Sequence changes in a nanobody designed against a SnoaL-like protein

The target is a SnoaL-like domain-containing protein from Sphingomonadales.

Target sequence: MTDRYADKPFLRLLDSYVLDAIGHLDAANQQWLISAEPSFRHQFGGEGGWREIVRQRMQFPPGMDAAIVETWEKGRVRYREGTGEEADPVAFANTFVDTNFPH

Starting nanobody, numbered sequentially rather than by an antibody scheme: EVQLVESGGGVVQPGGSLRLSCAASGFRIFVYAMYWYRQAAGIERELIASIKLGGNTKYVDSVKGRFTISRDNSENTMYLQMNSLRAEDTGLYYCAKKLLLPFDDDDDDDDDDIVWGQGTLVTVSS

Folding the sequences together gives this model.
């Protein structure tokens, strides 16, 4: 098993941001991220919660969350139509981040 | 209403330069993949340059090194700087917004996911 987040602590925040925007960030991960917010502020700078730290560091403009949701909903429909299966939101988040944000 | 409006086309001599603009309304250009296409008479639209959300750019070989895609978030506008223009660069230039779906590749021409401008004409002539 390859550790996607080895030496890439900000990548975990990026993936989590996308998962949260589409409503698929699980409660345990949400709680862990919240508890680690002081460490994220120290390590990455910024103010507020971990979601705001991501927005600030990535310089996300207004509308980023809505664009992520639109991509997920349209992608999910296309995937079901092509395969008969429901799309995996974690695979979506990983692919979205890898495609759009070099790391 | 989502809309793209190109401008900056004109007549220029070979070796000259033009800067095209693509002004967007109804959405933020920084949250979508943005593209420049061109179409010469009698042939299909050709993708020539792209810029993705994170700023990554790609160019077709025929324009690489001569054309530069960029964007300005404060103006909500994408640009194409065209240098060292050649006669074969003559055509209608279109900008496009495309929603990149993670389970498809980015050259999928699904019309439901593409918004086009009306185009601006570039003529390169001696």
């Amino acid at each position: 098993m390859t550790d996607r987040y080895a030496d890439k602590p900000f990548l975990r925040l990026l993936d989590s941001y996308v998962l949260d925007a589409i409503g698929h960030l699980d409660a345990a991960n949400q709680q862990w991220l919240i508890s680690a917010e002081p460490s994220f502020r120290h390590q990455f700078g910024g103010e507020g919660g971990w979601r705001e730290i991501v927005r600030q560091r990535m310089q996300f403009p207004p509308g980023m969350d809505a664009a992520i949701v639109e991509t997920w909903e349209k992608g999910r429909v296309r995937y079901r139509e092509g395969t008969g299966e429901e799309a995996d939101p974690v695979a979506f988040a990983n692919t979205f981040v890898d495609t759009n944000f070099p790391h | 209403e989502v809309q793209l409006v190109e401008s900056g086309g004109g007549v220029v001599q070979p070796g000259g330069s033009l800067r095209l603009s693509c002004a967007a309304s109804g959405f933020r250009i920084f949250v979508y993949a943005m593209y420049w296409y061109r179409q010469a008479a009698g042939i299909e639209r050709e993708l020539i340059a792209s810029i993705k959300l994170g700023g990554n750019t790609k160019y077709v070989d025929s324009v690489k090194g001569r054309f530069t895609i960029s964007r300005d978030n404060s103006e909500n506008t994408m640009y194409l700087q065209m240098n060292s223009l050649r006669a074969e660069d003559t055509g209608l230039y279109y900008c496009a917004k495309k929603l990149l779906l993670p389970f498809d590749d980015d050259d999928d021409d699904d019309d439901d996911d593409i918004v086009w401008g009306q185009g601006t004409l570039v003529t390169v002539s001696s």

All structures and binding effects described here are predicted by computation, not measured.

The first mutant combines A33P, L100G, L101I and F103W, and scores below the starting design, which remains the template. In the template's CDR3, L101 lies against target T71, K74 and G75, and F103 against target Y79, A87 and F92. Binder L100 only grazes the surface, and A33 makes no lasting contact. The mutant cannot be placed reliably on the target, and no single change can be blamed.

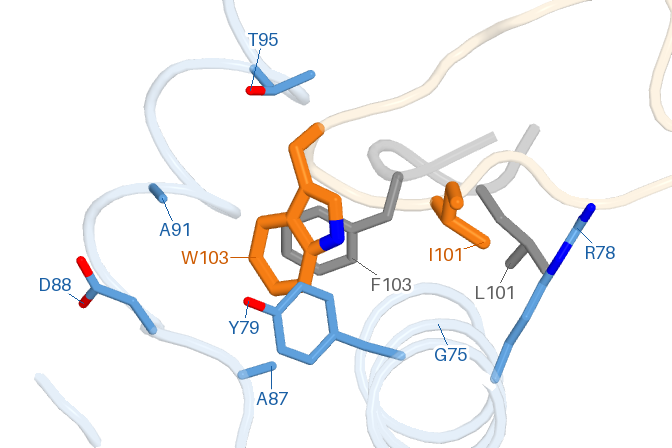
F103W and L101I near target G75, Y79 and A87, with old side chains gray, new ones orange and target residues blue. In every panel, a dashed line is a polar contact in that particular model; only those that persist from model to model count as bonds in the text.

L99H is expected to hurt binding. The CDR3 leucine rests on a target helix at E70, T71 and K74, whereas the histidine mutant has no well-defined binding mode. A polar ring is probably a poorer match for the aliphatic parts of these side chains.

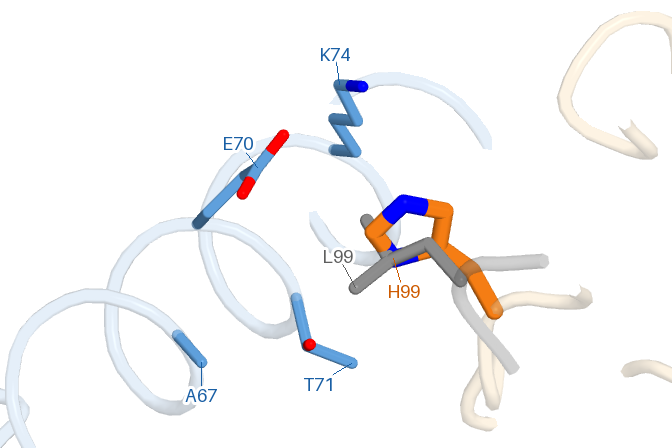
L99H beside target E70, T71 and K74.

V31D, L100N, L101I and D112P together come out behind in the prediction. V31 in CDR1 touches target P61, M64 and A67, while binder D112 has no stable partner. Placing a charge on that nonpolar patch may explain why no convincing complex emerges, although the other changes could contribute.

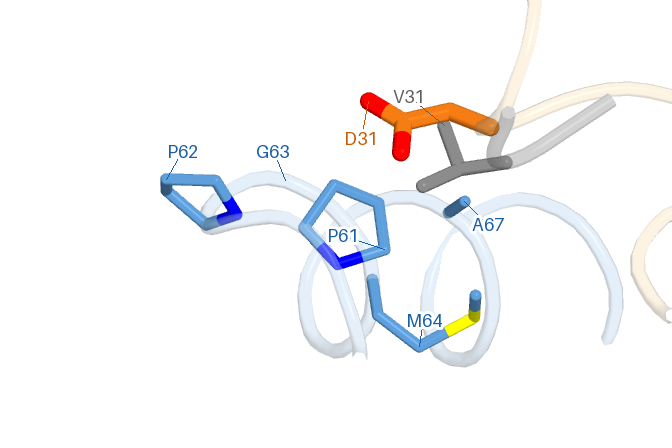
V31D beside target P61, M64 and A67.

P102V gives a poorer predicted binder. The CDR3 proline sits among target T71, F92 and T95, and with valine the nanobody's position becomes uncertain. Since both residues are nonpolar, the ring's shape or its restraint of the loop may be what matters.

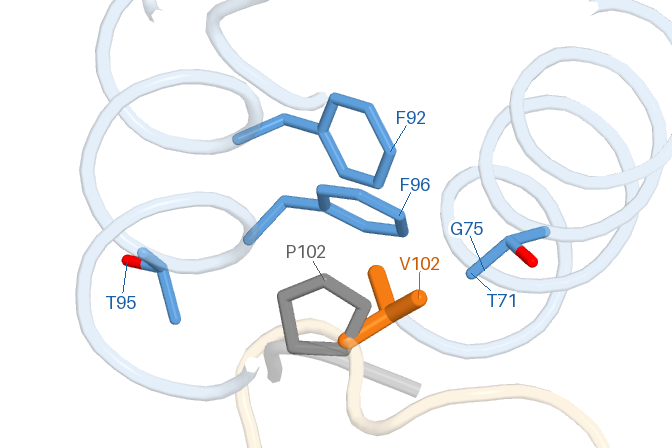
Binder P102V among target T71, F92 and T95.

V31A scores above the template and replaces it. Where valine touched target P61, M64 and A67, alanine rests only on M64, and binder F103 gains a contact with target A91. A smaller side chain may let CDR1 settle more comfortably against this patch.

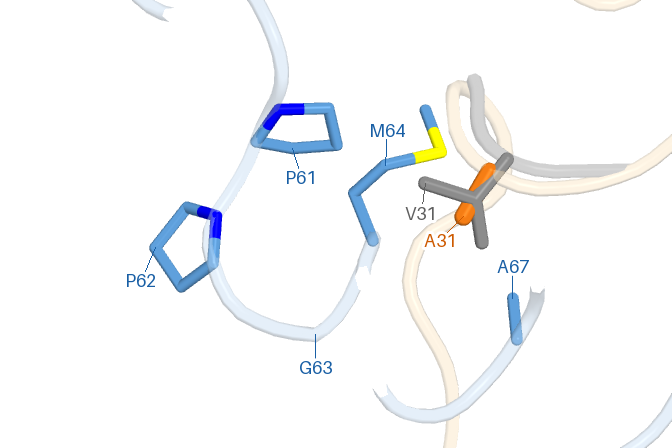
V31A facing target P61 to M64 and A67.

Combining R28T, I29L, L101I and F103W leaves predicted binding about the same, and the template stays. T28 keeps the arginine's contact with target P61 and adds a hydrogen bond to the P62 backbone, while binder position 29 remains without a partner. I101 gives up target T71, and W103 trades target A91 for G75. These differences may be minor or may cancel.

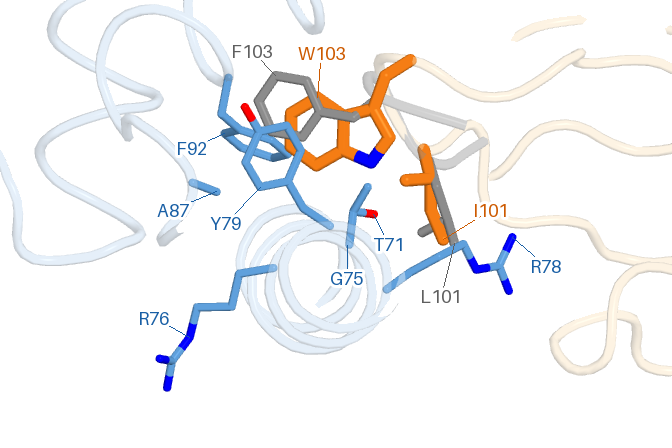
F103W and L101I near target T71, G75, Y79 and F92.

R28T alone also scores about level and is not kept. The hydrogen bond to the target P62 backbone appears again, while binder N56 loses contact with target P102. An added hydrogen bond thus need not bring a net predicted gain.

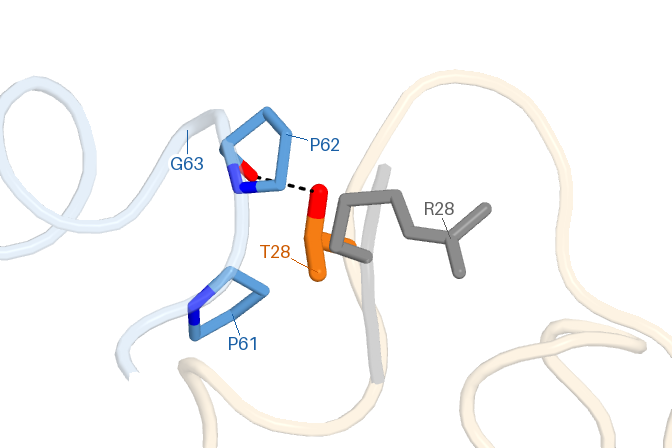
R28T beside target P61, P62 and G63.

The mutant carrying F30G, G54Q and D112P comes out ahead in the prediction and becomes the template. G30 surrenders most of the phenylalanine's contact with target P61. Q54 in CDR2 leans on target P102, replacing the glycine's backbone hydrogen bond to target N100, and P112 brushes target R78. Elsewhere, binder R28 gains contact with target P62 and G63, and Y32 with target E70, while binder L53, N56 and L101 lose target N100, P102 and K74, respectively. The interface appears to resettle, and the gain cannot be assigned to one change.

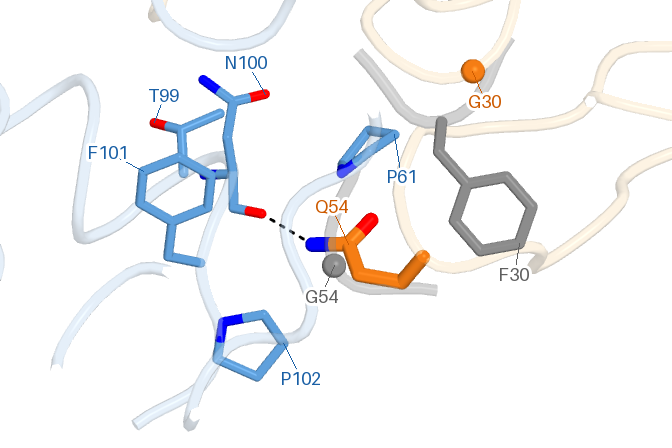
G54Q and F30G near target P61, N100 and P102.

L100A is a predicted loss. In this template, binder L100 forms backbone hydrogen bonds with target T71 and N100 and lies against F96. Alanine retains only the bond to N100, and binder R28 loses target P62 and G63. New CDR2 contacts with target N100 and F101 apparently do not compensate, suggesting that the leucine helps anchor CDR3.

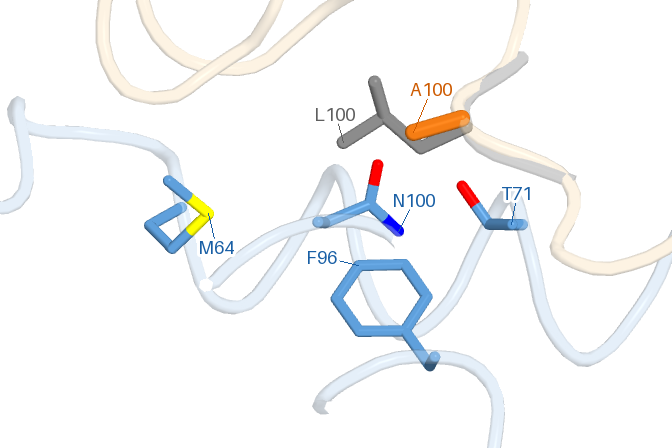
L100A among target T71, F96 and N100.

A31K, Q54G, L99F and L100A together score far below the template. No dependable complex is obtained. The mutant repeats the unfavorable L100A, removes the glutamine that meets target P102, and puts bulkier residues opposite target M64 and the E70 to K74 stretch. Several penalties may therefore add up.

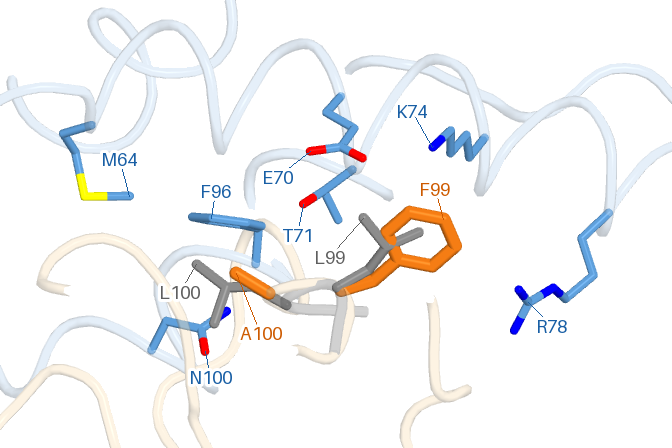
L99F and L100A, laid onto the template's pose, near target E70, T71, K74 and F96.

Y32K is expected to hurt binding severely. The CDR1 tyrosine covers target A67 and E70 and hydrogen-bonds to E70. Although lysine could in principle pair with that glutamate, the mutant finds no settled position, so a complementary charge seems insufficient to replace the ring.

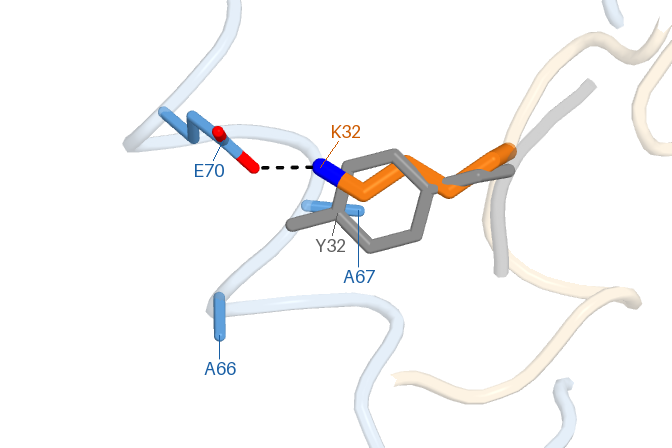
Y32K beside target A66, A67 and E70.

A31V, Q54G and L100G give a much poorer predicted binder, with no reliable placement. The first two changes restore starting residues, undoing the favorable V31A and removing the side chain that touches target P102. L100G strips away the leucine lying on target F96 and probably loosens the loop, consistent with L100A, though its share is not isolated.

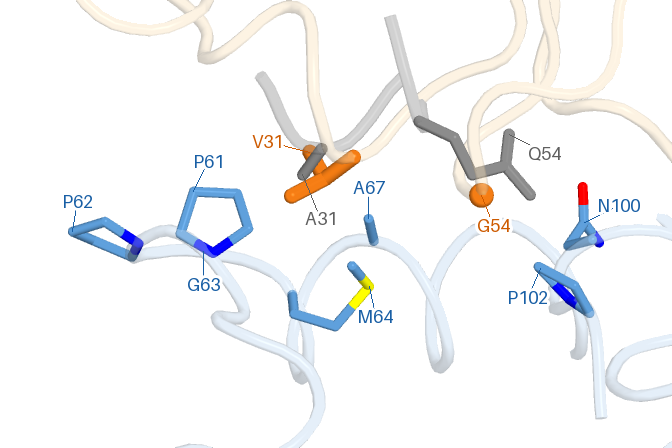
A31V and Q54G near target M64, A67, N100 and P102.

F103W alone makes little difference to the prediction and is not carried forward. In this template the phenylalanine touches target T95, whereas tryptophan meets G75 and F92. The site appears to accept either aromatic ring.

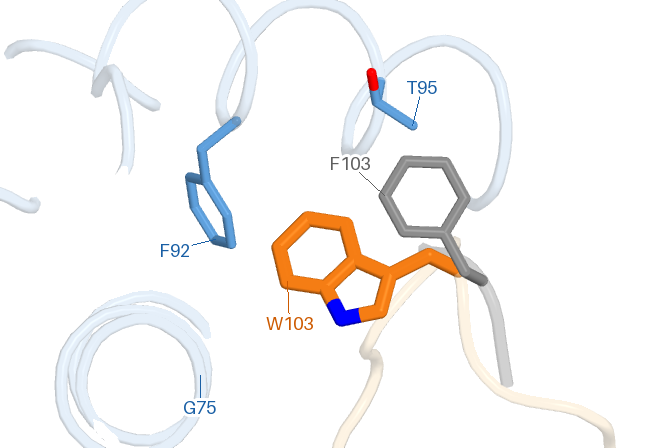
F103W beside target G75, F92 and T95.

L101I scores about the same as the template, which is retained. Leucine contacts only target T71, and isoleucine adds F92, T95 and F96. Meanwhile, binder L53 regains target N100 and Q54 loses target P102. The broader nonpolar contact yields no clear advantage.

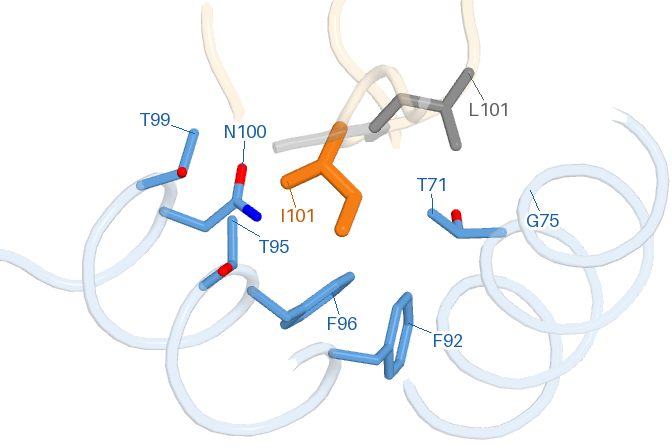
L101I among target T71, F92, T95 and F96.

L101I combined with D111R and D113L comes out far behind in the prediction. Both template aspartates form salt bridges with target R78, and D113 also lies against K74. The mutant docks differently, with I101 on target T71 and K74, R111 only skimming K74, and L113 disengaged. Because L101I alone is neutral, the likely cause is the replacement of acidic residues, one by a positive charge, opposite this basic patch.

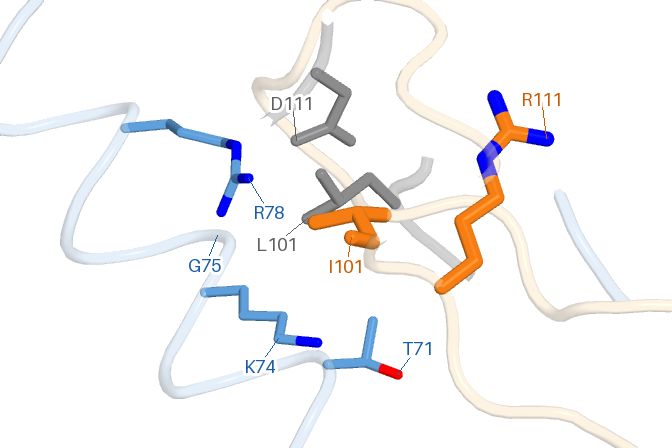
L101I and D111R near target T71, K74 and R78.

Y32R, L53W, L99I and D104G produce a predicted gain, and all four enter the template. Where L53 touched target M64 and F101, tryptophan also reaches M58, F60 and P61 and hydrogen-bonds to the N100 backbone. R32 stays on target A67 and forms a salt bridge with E70, I99 keeps the leucine's partners, and G104 gives up a salt bridge with target R78. Binder L101 gains target T99 and a backbone hydrogen bond to N100, while binder K97 comes near the like charge of target K74. Fuller coverage of a hydrophobic patch by W53 is a plausible explanation, but no mutant tests it alone.

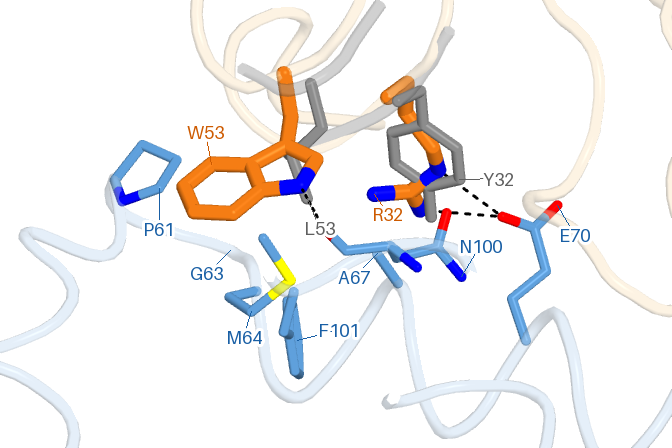
L53W and Y32R near target P61, M64, E70, N100 and F101.

A31E brings a large predicted loss. Alanine fits against target G63 and M64, and with glutamate the complex is no longer well defined. As the mutants containing aspartate or lysine here also suggest, this close, nonpolar site seems unsuited to a larger, charged residue.

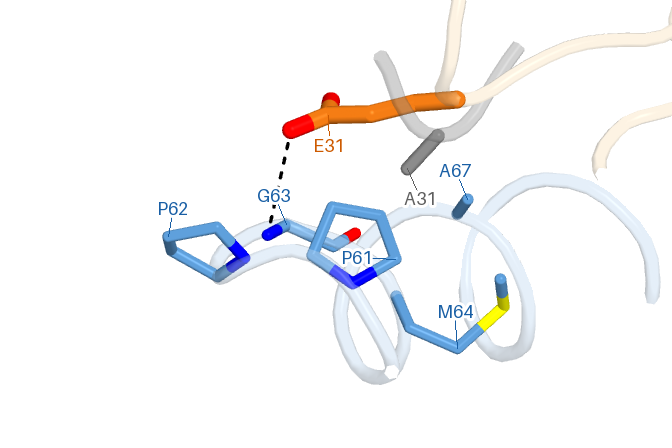
A31E facing target P61, G63 and M64.

R32Y, which restores the starting residue, scores above the template and is kept. Tyrosine exchanges the salt bridge with target E70 for a hydrogen bond and lies against both A67 and E70. Binder L100 also gains packing against target T71, and F103 against target Y79. The ring appears to suit this helix better than either basic residue, and the earlier four-change gain probably came despite Y32R.

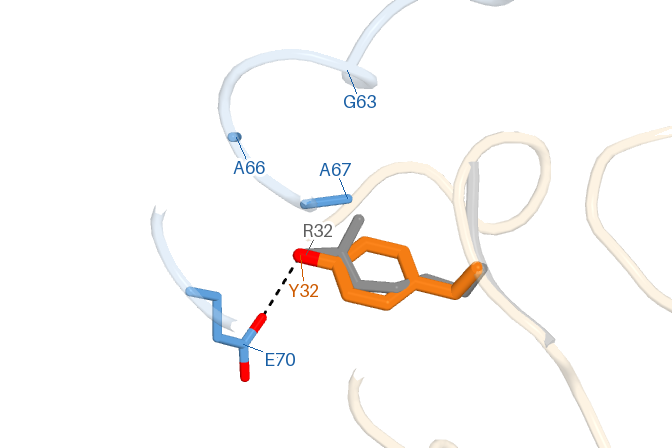
R32Y beside target A66, A67 and E70.

This last mutant is the best design overall, a far better predicted binder than the start, with a confidently modelled interface. It carries F30G, V31A, L53W, G54Q, L99I, D104G and D112P.

Final sequence: EVQLVESGGGVVQPGGSLRLSCAASGFRIGAYAMYWYRQAAGIERELIASIKWQGNTKYVDSVKGRFTISRDNSENTMYLQMNSLRAEDTGLYYCAKKILLPFGDDDDDDDPDIVWGQGTLVTVSS

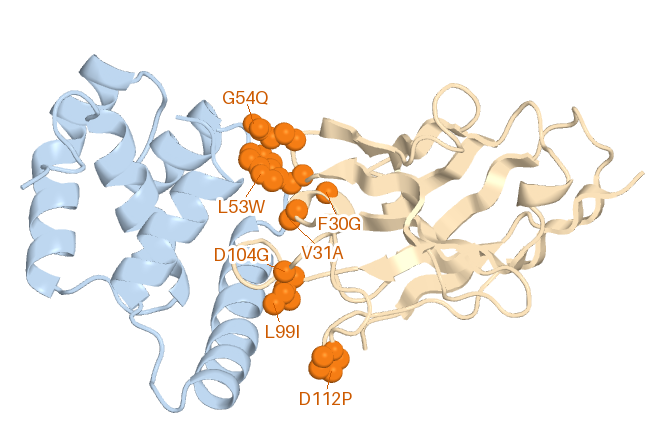
The final complex, with the target pale blue, the binder pale orange and side chains that differ from the start as orange spheres.

Against this target, the predictions favor close nonpolar packing flanked by acidic residues. In CDR1, they prefer a small alanine at 31 against target G63 and M64, and tyrosine at 32 against A67 and E70. In CDR2, tryptophan at 53 covers the patch around target M58, F60, M64 and F101, although its benefit is seen only in combination. In CDR3, they favor leucine or isoleucine at 99 on the target's E70 to K74 stretch, leucine at 100 on F96, and proline at 102 on F92 and T95. Aspartates at binder positions 111 and 113 pair with target R78. Binder position 101 accepts leucine or isoleucine, and 103 accepts phenylalanine or tryptophan. The predictions argue against charge at 31, basic residues at 32, histidine and possibly other rings at 99, shortening L100, valine at 102, and removing the acidic pair that faces target K74 and R78.